Interviewer: An arginine on a target strand lies amid the residues contacted by this nanobody's CDR3 loop. The target is cell division protein FtsZ from Enterobacteriaceae, possibly just one domain.

The target sequence: MFRWPGDIGRHEDEMTNYGTTTLPRTSVVPGMLVKYQGRTYRASANVGKGLYLFTLFERLRTTNDEIEVYLNQHGKPATH

The starting nanobody: QVQLVESGGGMVQPGGSLRLSCAASGFTFSSYEMSWVRRAPGKGPEWVSDISAGGDETFYADSVKGRFTISRDNAKNTLYLQMNSLKPEDTALYYCVKDEFTEQVSPISWGQGTQVTVSS

A model of the two together, with the target as the first chain:
């Protein structure tokens, strides 16, 4: 079983960092990897109350207009 | 001590129904919004639904809207999730959490959860 998000946070160097880009919050879909306050979160629901972000040990909901997301090797938002 | 104990999971065929329960203790249940969160194998946590402290406002992830119904009984300190039209992608451990989702990063205390398995 994966250890989350220590796996995600611990694997940031191992996930080959292809950089980030900024998207409107309305463009973030579940599974995207989000950089928030220097940490990596997985996006979950994006609803009227905001965008839900998770690791295994931490959670938050943000209403920021712009969200920083990690890119994959093709320059598109990475997902997990 | 805050304690949340999930129950009601099981094995069902696609199209089936289950009702999950969450027994709460150690805090004033009626004062807090509550959430259901699920964890599927190999995936991170996914928010499912919220309910207001009084039970009059409910919110759902798009993936479950129209199929799941969150409810609560404040006299019994119990949160419920009625799951209808279940799909294989609903297979997960389901957890109830005291809804403390804010703009501030906060920790998650996971209970045991209750397993829902949807397969032929």
């Amino acid at each position: 079983m994966f250890r989350w998000p220590g796996d995600i946070g611990r694997h940031e160097d191992e996930m080959t960092n292809y950089g980030t880009t900024t998207l409107p919050r309305t463009s973030v879909v579940p599974g995207m990897l989000v950089k928030y306050q220097g940490r990596t979160y997985r996006a979950s629901a994006n609803v009227g109350k905001g965008l839900y972000l998770f690791t295994l040990f931490e959670r938050l909901r943000t209403t920021n207009d712009e969200i920083e997301v990690y890119l994959n090797q093709h320059g598109k938002p990475a997902t997990h | 001590q805050v304690q949340l104990v999930e129950s009601g999971g099981g094995m069902v065929q696609p199209g089936g129904s289950l009702r999950l329960s969450c027994a709460a203790s150690g805090f004033t249940f009626s004062s807090y919004e509550m959430s259901w969160v699920r964890r599927a194998p190999g995936k991170g946590p996914e928010w499912v639904s919220d309910i207001s402290a009084g039970g009059d406002e409910t919110f759902y992830a798009d993936s479950v809207k129209g199929r799941f119904t969150i409810s609560r009984d404040n006299a019994k300190n119990t949160l419920y999730l009625q799951m209808n039209s279940l799909k294989p992608e609903d297979t997960a451990l389901y957890y109830c959490v005291k809804d403390e989702f804010t703009e501030q990063v906060s920790p998650i205390s996971w209970g045991q959860g209750t397993q829902v398995t949807v397969s032929s």

How should we read the variants?

Designer: All structures and effects on binding here are computed predictions, not laboratory measurements. Numbering runs sequentially along each chain, with no antibody scheme. Mutated residues are the binder's, and their contact partners are the target's, including that arginine, R59.

Interviewer: The binder's V97, in CDR3, only grazes R59. What does V97F do?

Designer: Predicted binding is greatly improved, making this the running best. The ring rests against R59, probably covering surface that valine cannot reach, although the binder's S106 and P107 lose hydrogen bonds to that arginine.

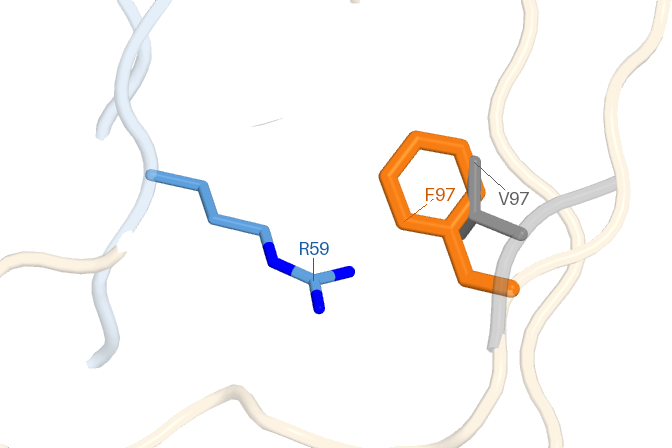
V97F beside R59, with the old side chain gray, the new one orange and target residues blue. Each close-up shows one of several predicted models, with close polar atoms joined by dashes; the text counts only contacts that most of the models share.

Interviewer: And Q104D/I108L? In CDR3, Q104 skims R59 and L60, while I108 lies against F54, F57, E58 and R59.

Designer: The modelled interface deteriorates sharply. Both replacements keep their partners, but the binder's F97 loses R59, and its F101 loses Y52 and F54. This pair alone cannot assign blame.

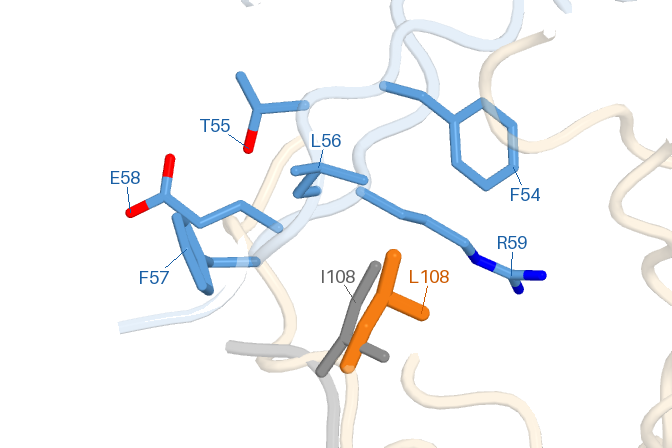
I108L beside target F54, F57, E58 and R59.

Interviewer: V105Q/I108Q changes that isoleucine and a CDR3 valine touching Y36, Y41 and E58. What happens?

Designer: It is predicted to be strongly deleterious. No reliable bound arrangement emerges, so lost hydrophobic packing is only a possible explanation.

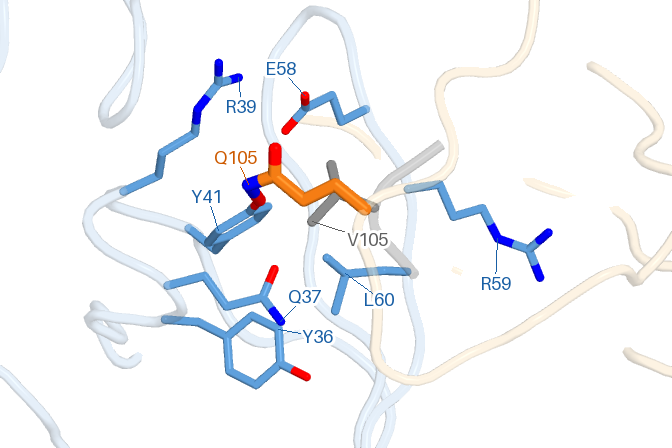
V105Q near target Y36, Y41 and E58.

Interviewer: F101, in CDR3, contacts Y52, F54, R59, L60 and R61. What about F101P?

Designer: Predicted binding is improved, and the mutation is kept. Proline makes no lasting target contact, but the binder's D99 gains salt bridges to K49 and R61. It may act by reshaping the loop.

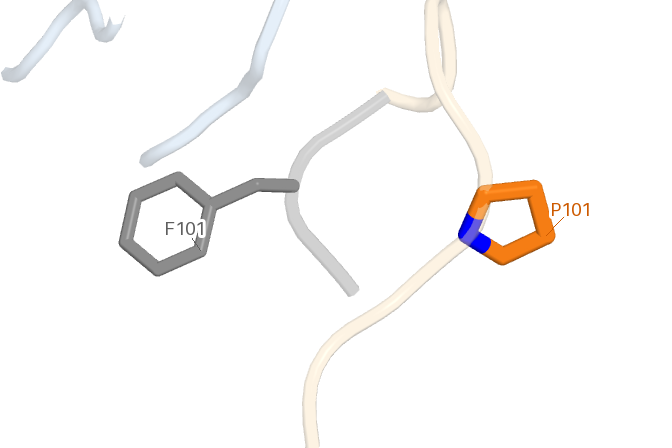
F101P, with the old binder laid onto the new pose.

Interviewer: V105 now sits against Y36, E58 and L60. How does V105E fare?

Designer: Predicted binding is greatly reduced. Glutamate forms a salt bridge with R39 and a hydrogen bond with Y41, but approaches the negative E58. Repulsion and lost nonpolar contact probably outweigh those gains.

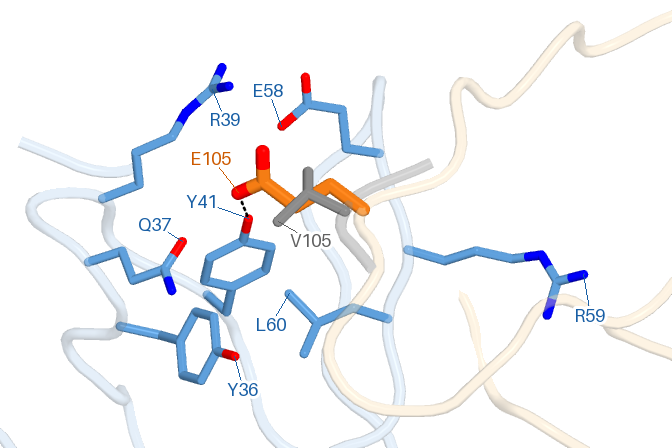
V105E among target R39, Y41 and E58.

Interviewer: What of E100Y, where the CDR3 glutamate hardly reaches R59 and R61?

Designer: It is predicted to be neutral and is not retained. Its hydrogen bond to R61 uses the backbone, so the side chain may matter little.

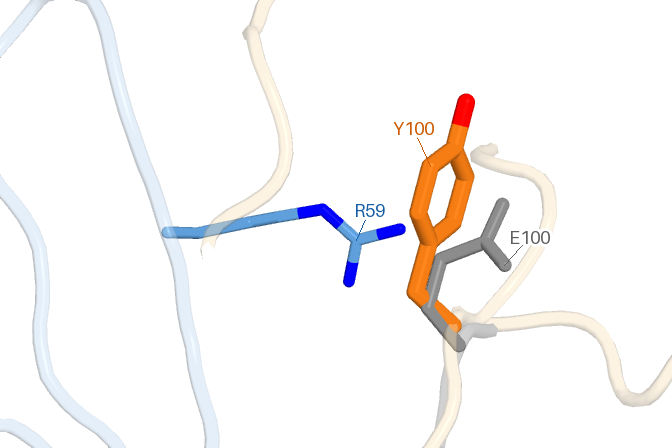
E100Y near target R59.

Interviewer: F97V/V105Y replaces the ring on R59 and the valine on Y36, E58 and L60. The result?

Designer: The modelled interface deteriorates badly. V97 scarcely reaches R59, and Y105 keeps E58 and L60 but not Y36. Either loss could contribute.

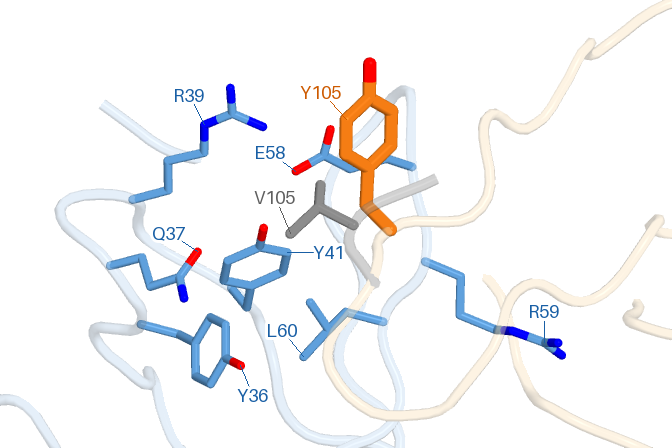
V105Y among target Y36, E58 and L60.

Interviewer: And V105F alone, on that same patch?

Designer: Predicted binding is reduced. The ring spreads across Y36, Q37, R39, Y41 and L60 but leaves E58, suggesting that fit matters more than reach.

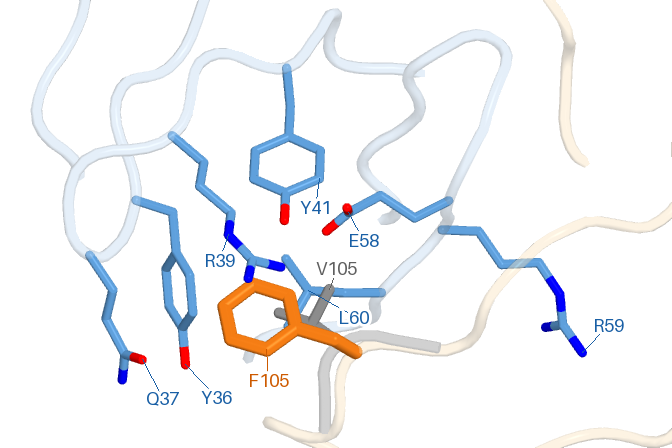
V105F among target Y36, Q37, R39, Y41 and L60.

Interviewer: What does Q104D do by itself, given glutamine's faint contact with R59 and L60?

Designer: It is predicted to be highly deleterious. Aspartate is equally peripheral, so local contacts don't explain this. The effect may be indirect: the binder's D99 loses its salt bridges, and its W47 loses a backbone hydrogen bond to S44.

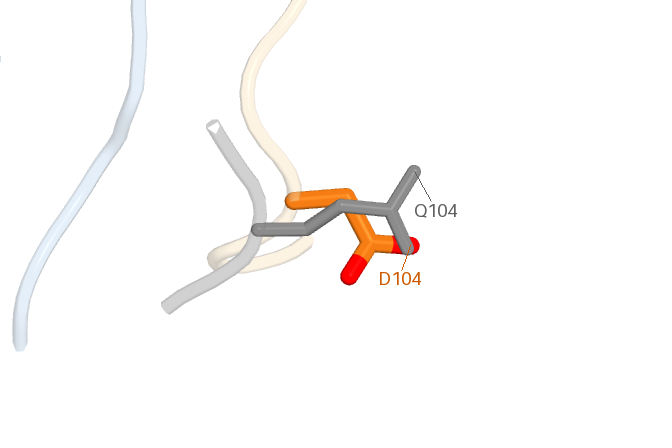
Q104D, with no target residue close enough to draw.

Interviewer: P107, in CDR3, just brushes F57. What about P107M?

Designer: Predicted binding is essentially unchanged, so proline stays. Methionine settles against F57 and E58, perhaps offset by the binder's V105 losing Y36.

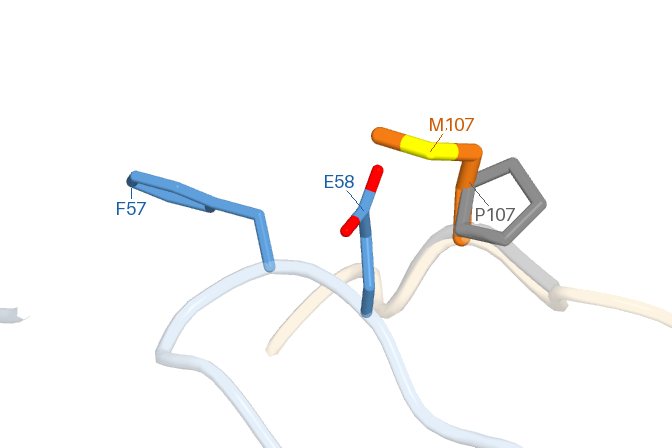
P107M beside target F57 and E58.

Interviewer: How does V105Y do alone, replacing the valine on Y36, E58 and L60?

Designer: The modelled interface deteriorates greatly. Tyrosine hydrogen-bonds to Q37 and reaches R39 and Y41, but leaves Y36. It is probably too bulky to sit as valine does.

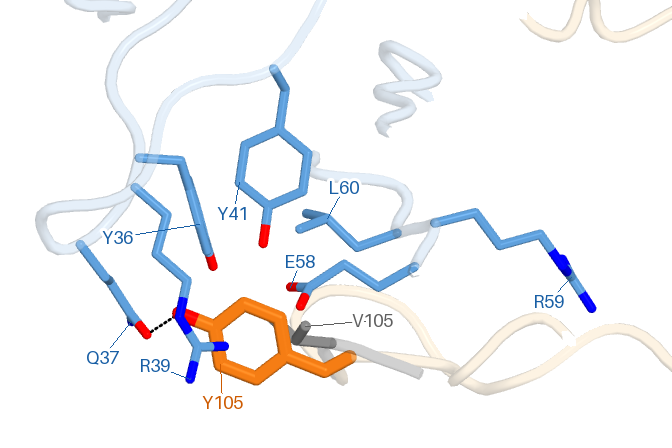
V105Y among target Y36, Q37, R39 and Y41.

Interviewer: E103T/V105R changes that valine and a CDR3 glutamate hydrogen-bonded to Y36, T62, T63 and, through its backbone, R61. What follows?

Designer: Predicted binding is sharply reduced. R105 forms a salt bridge with E58 but nears the positive R39, while T103 merely grazes R61. Repulsion and lost hydrogen bonds may both count.

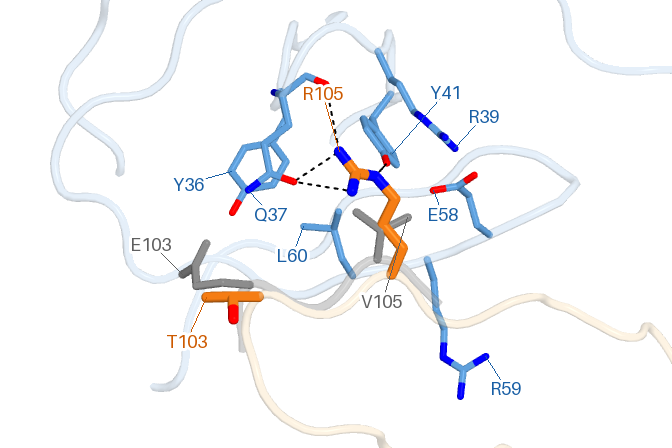
E103T/V105R, with target Q37, R39, Y41 and E58.

Interviewer: And E103W, within that same hydrogen-bond network?

Designer: It is predicted to be strongly deleterious. Tryptophan retains only a faint contact with R61, and the binder's D99 loses its salt bridges. The large ring likely cannot fit where glutamate does.

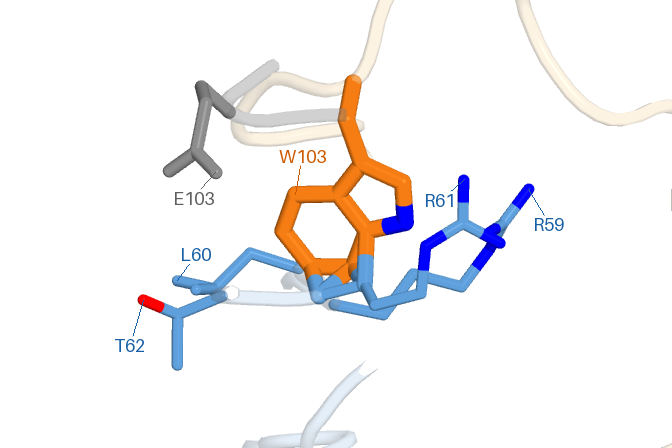
E103W near target R61 and T62, with the old binder laid onto the new pose.

Interviewer: In CDR2, D50 has a salt bridge to K49 and a hydrogen bond to Y52; in CDR3, T102 leans on R61. What does D50Y/T102P do?

Designer: The modelled interface improves, and both mutations join the running best. Y50 lies along K49 and hydrogen-bonds to it, while P102 keeps R61. The binder's E33 gains a salt bridge to R61, and its F59 reaches V47 and G48. Added packing or a stiffer loop could be responsible.

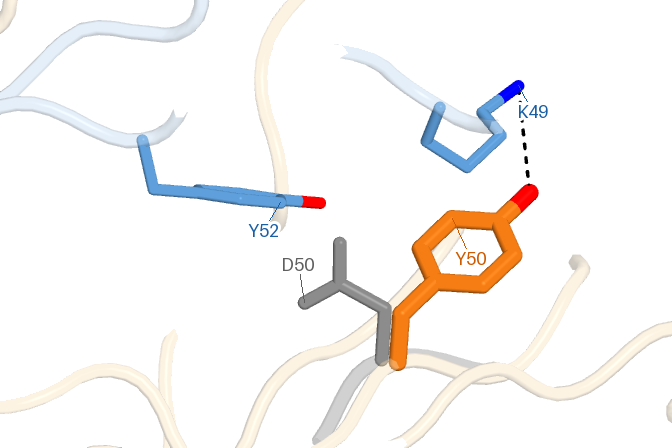
D50Y beside target K49 and Y52.

Interviewer: F59E/E103T alters that CDR2 ring on V47, G48 and K49, plus the glutamate bonded to Y36, T62 and T63. How does it fare?

Designer: Predicted binding is reduced. E59 stays against V47 and K49 and bonds to G48's backbone. T103 makes backbone hydrogen bonds but lacks those to T62 and T63, a plausible cost, though neither mutation is isolated.

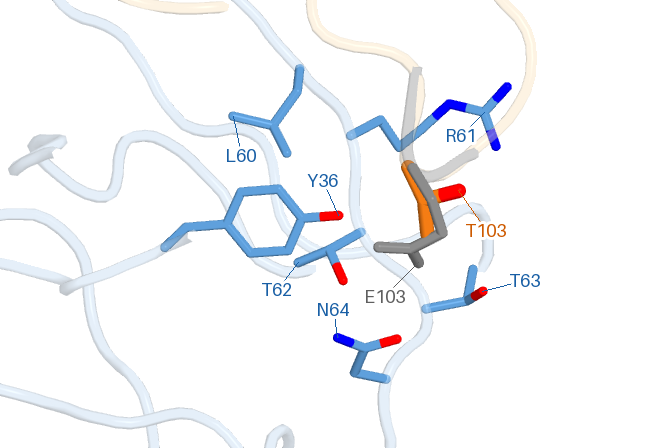
E103T among target Y36, R61, T62 and T63.

Interviewer: I108 currently rests against F57, E58 and R59. What about I108Y?

Designer: That is predicted to be deleterious. Tyrosine keeps R59 and the backbone bond to F57 but loses the packing against F57 and E58, suggesting a poorer shape match.

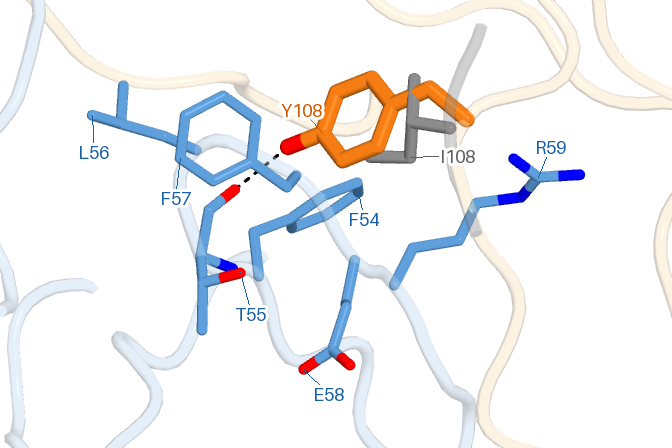
I108Y beside target F57, E58 and R59.

Interviewer: And F59Y, at the ring covering V47, G48 and K49?

Designer: Predicted binding is about unchanged, and phenylalanine stays. The contacts are the same, so the hydroxyl apparently adds little.

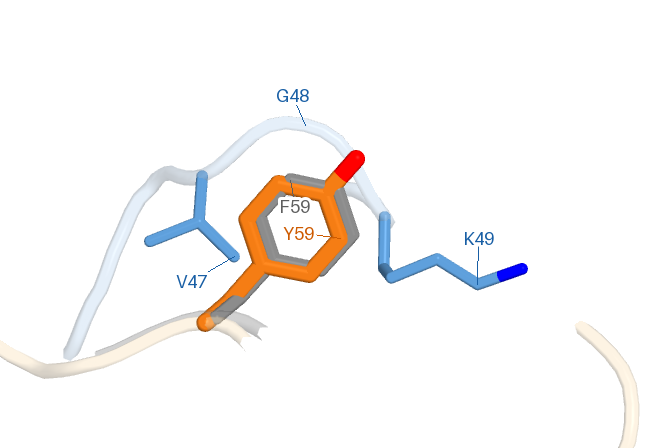
F59Y beside target V47, G48 and K49.

Interviewer: Y50Q/F97Y changes the rings on K49 and R59. What happens?

Designer: The pair is predicted to be neutral and is not carried forward. Q50 touches K49 and hydrogen-bonds to Y52, while Y97 still covers R59. Both may be adequate substitutes, or their effects may cancel.

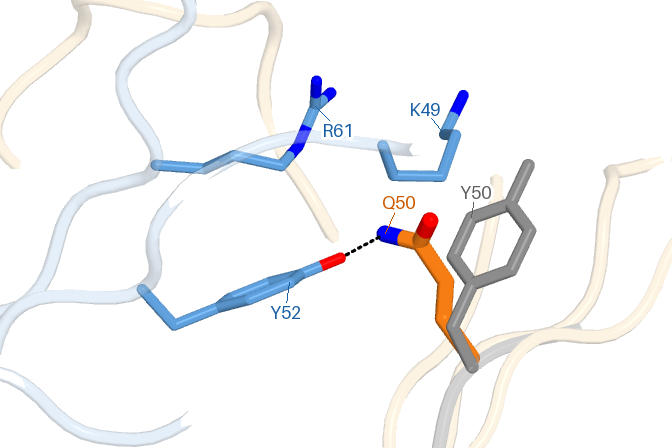
Y50Q near target K49, Y52 and R61.

Interviewer: What about E103H, replacing the glutamate bonded to Y36, T62 and T63?

Designer: The modelled interface deteriorates. Histidine keeps much of the network and adds N64, but loses the hydrogen bonds to the Y36 and T63 side chains. A carboxylate probably suits those hydroxyls better.

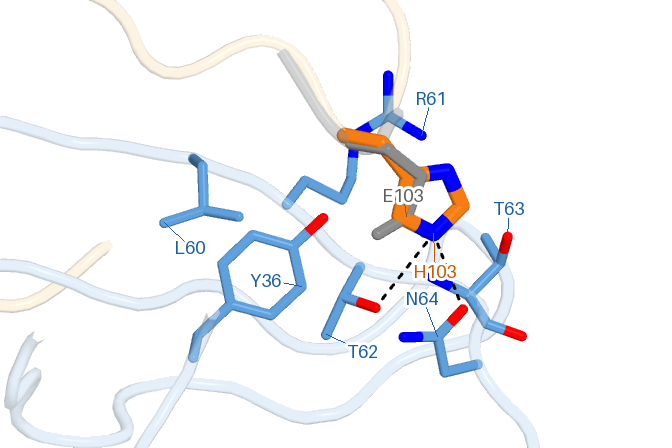
E103H among target Y36, T62, T63 and N64.

Interviewer: Which variant is best overall?

Designer: D50Y/V97F/F101P/T102P, whose predicted binding is greatly improved over the start, with a confidently modelled interface.

Its sequence: QVQLVESGGGMVQPGGSLRLSCAASGFTFSSYEMSWVRRAPGKGPEWVSYISAGGDETFYADSVKGRFTISRDNAKNTLYLQMNSLKPEDTALYYCFKDEPPEQVSPISWGQGTQVTVSS

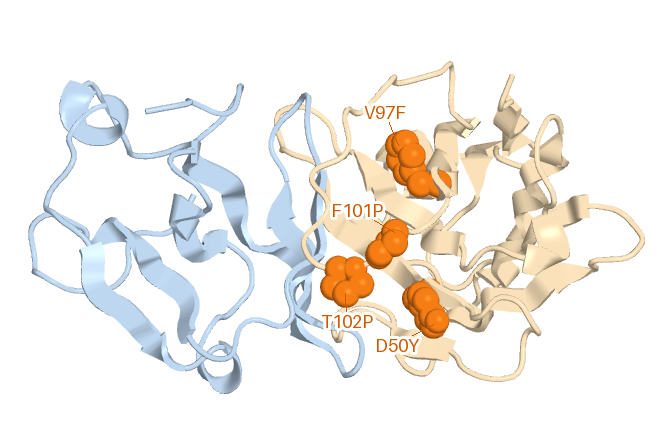
The final complex, with the target pale blue, the binder pale orange and the mutated side chains as orange spheres.

Interviewer: So what does this target want from a binder?

Designer: The predictions favor an aromatic ring at binder position 97 against target R59, glutamate at 103 for the hydroxyls of Y36, T62 and T63, compact valine at 105 against Y36, E58 and L60, and isoleucine at 108 along F57 to R59. They also favor proline at 101 and glutamine over aspartate at 104, perhaps for loop shape, and tyrosine at 50 together with proline at 102.

Around these, the binder's E33 pairs with target K49 and R61, and its D99 with R61. Its framework residues V37, P45 and W47 cover target F54, though none of these supporting positions is varied. Binder positions 100 and 107 appear more tolerant. The predictions argue against bulky or charged residues at 105, rings at 103 or 108, and assuming that a residue with little target contact is free to change.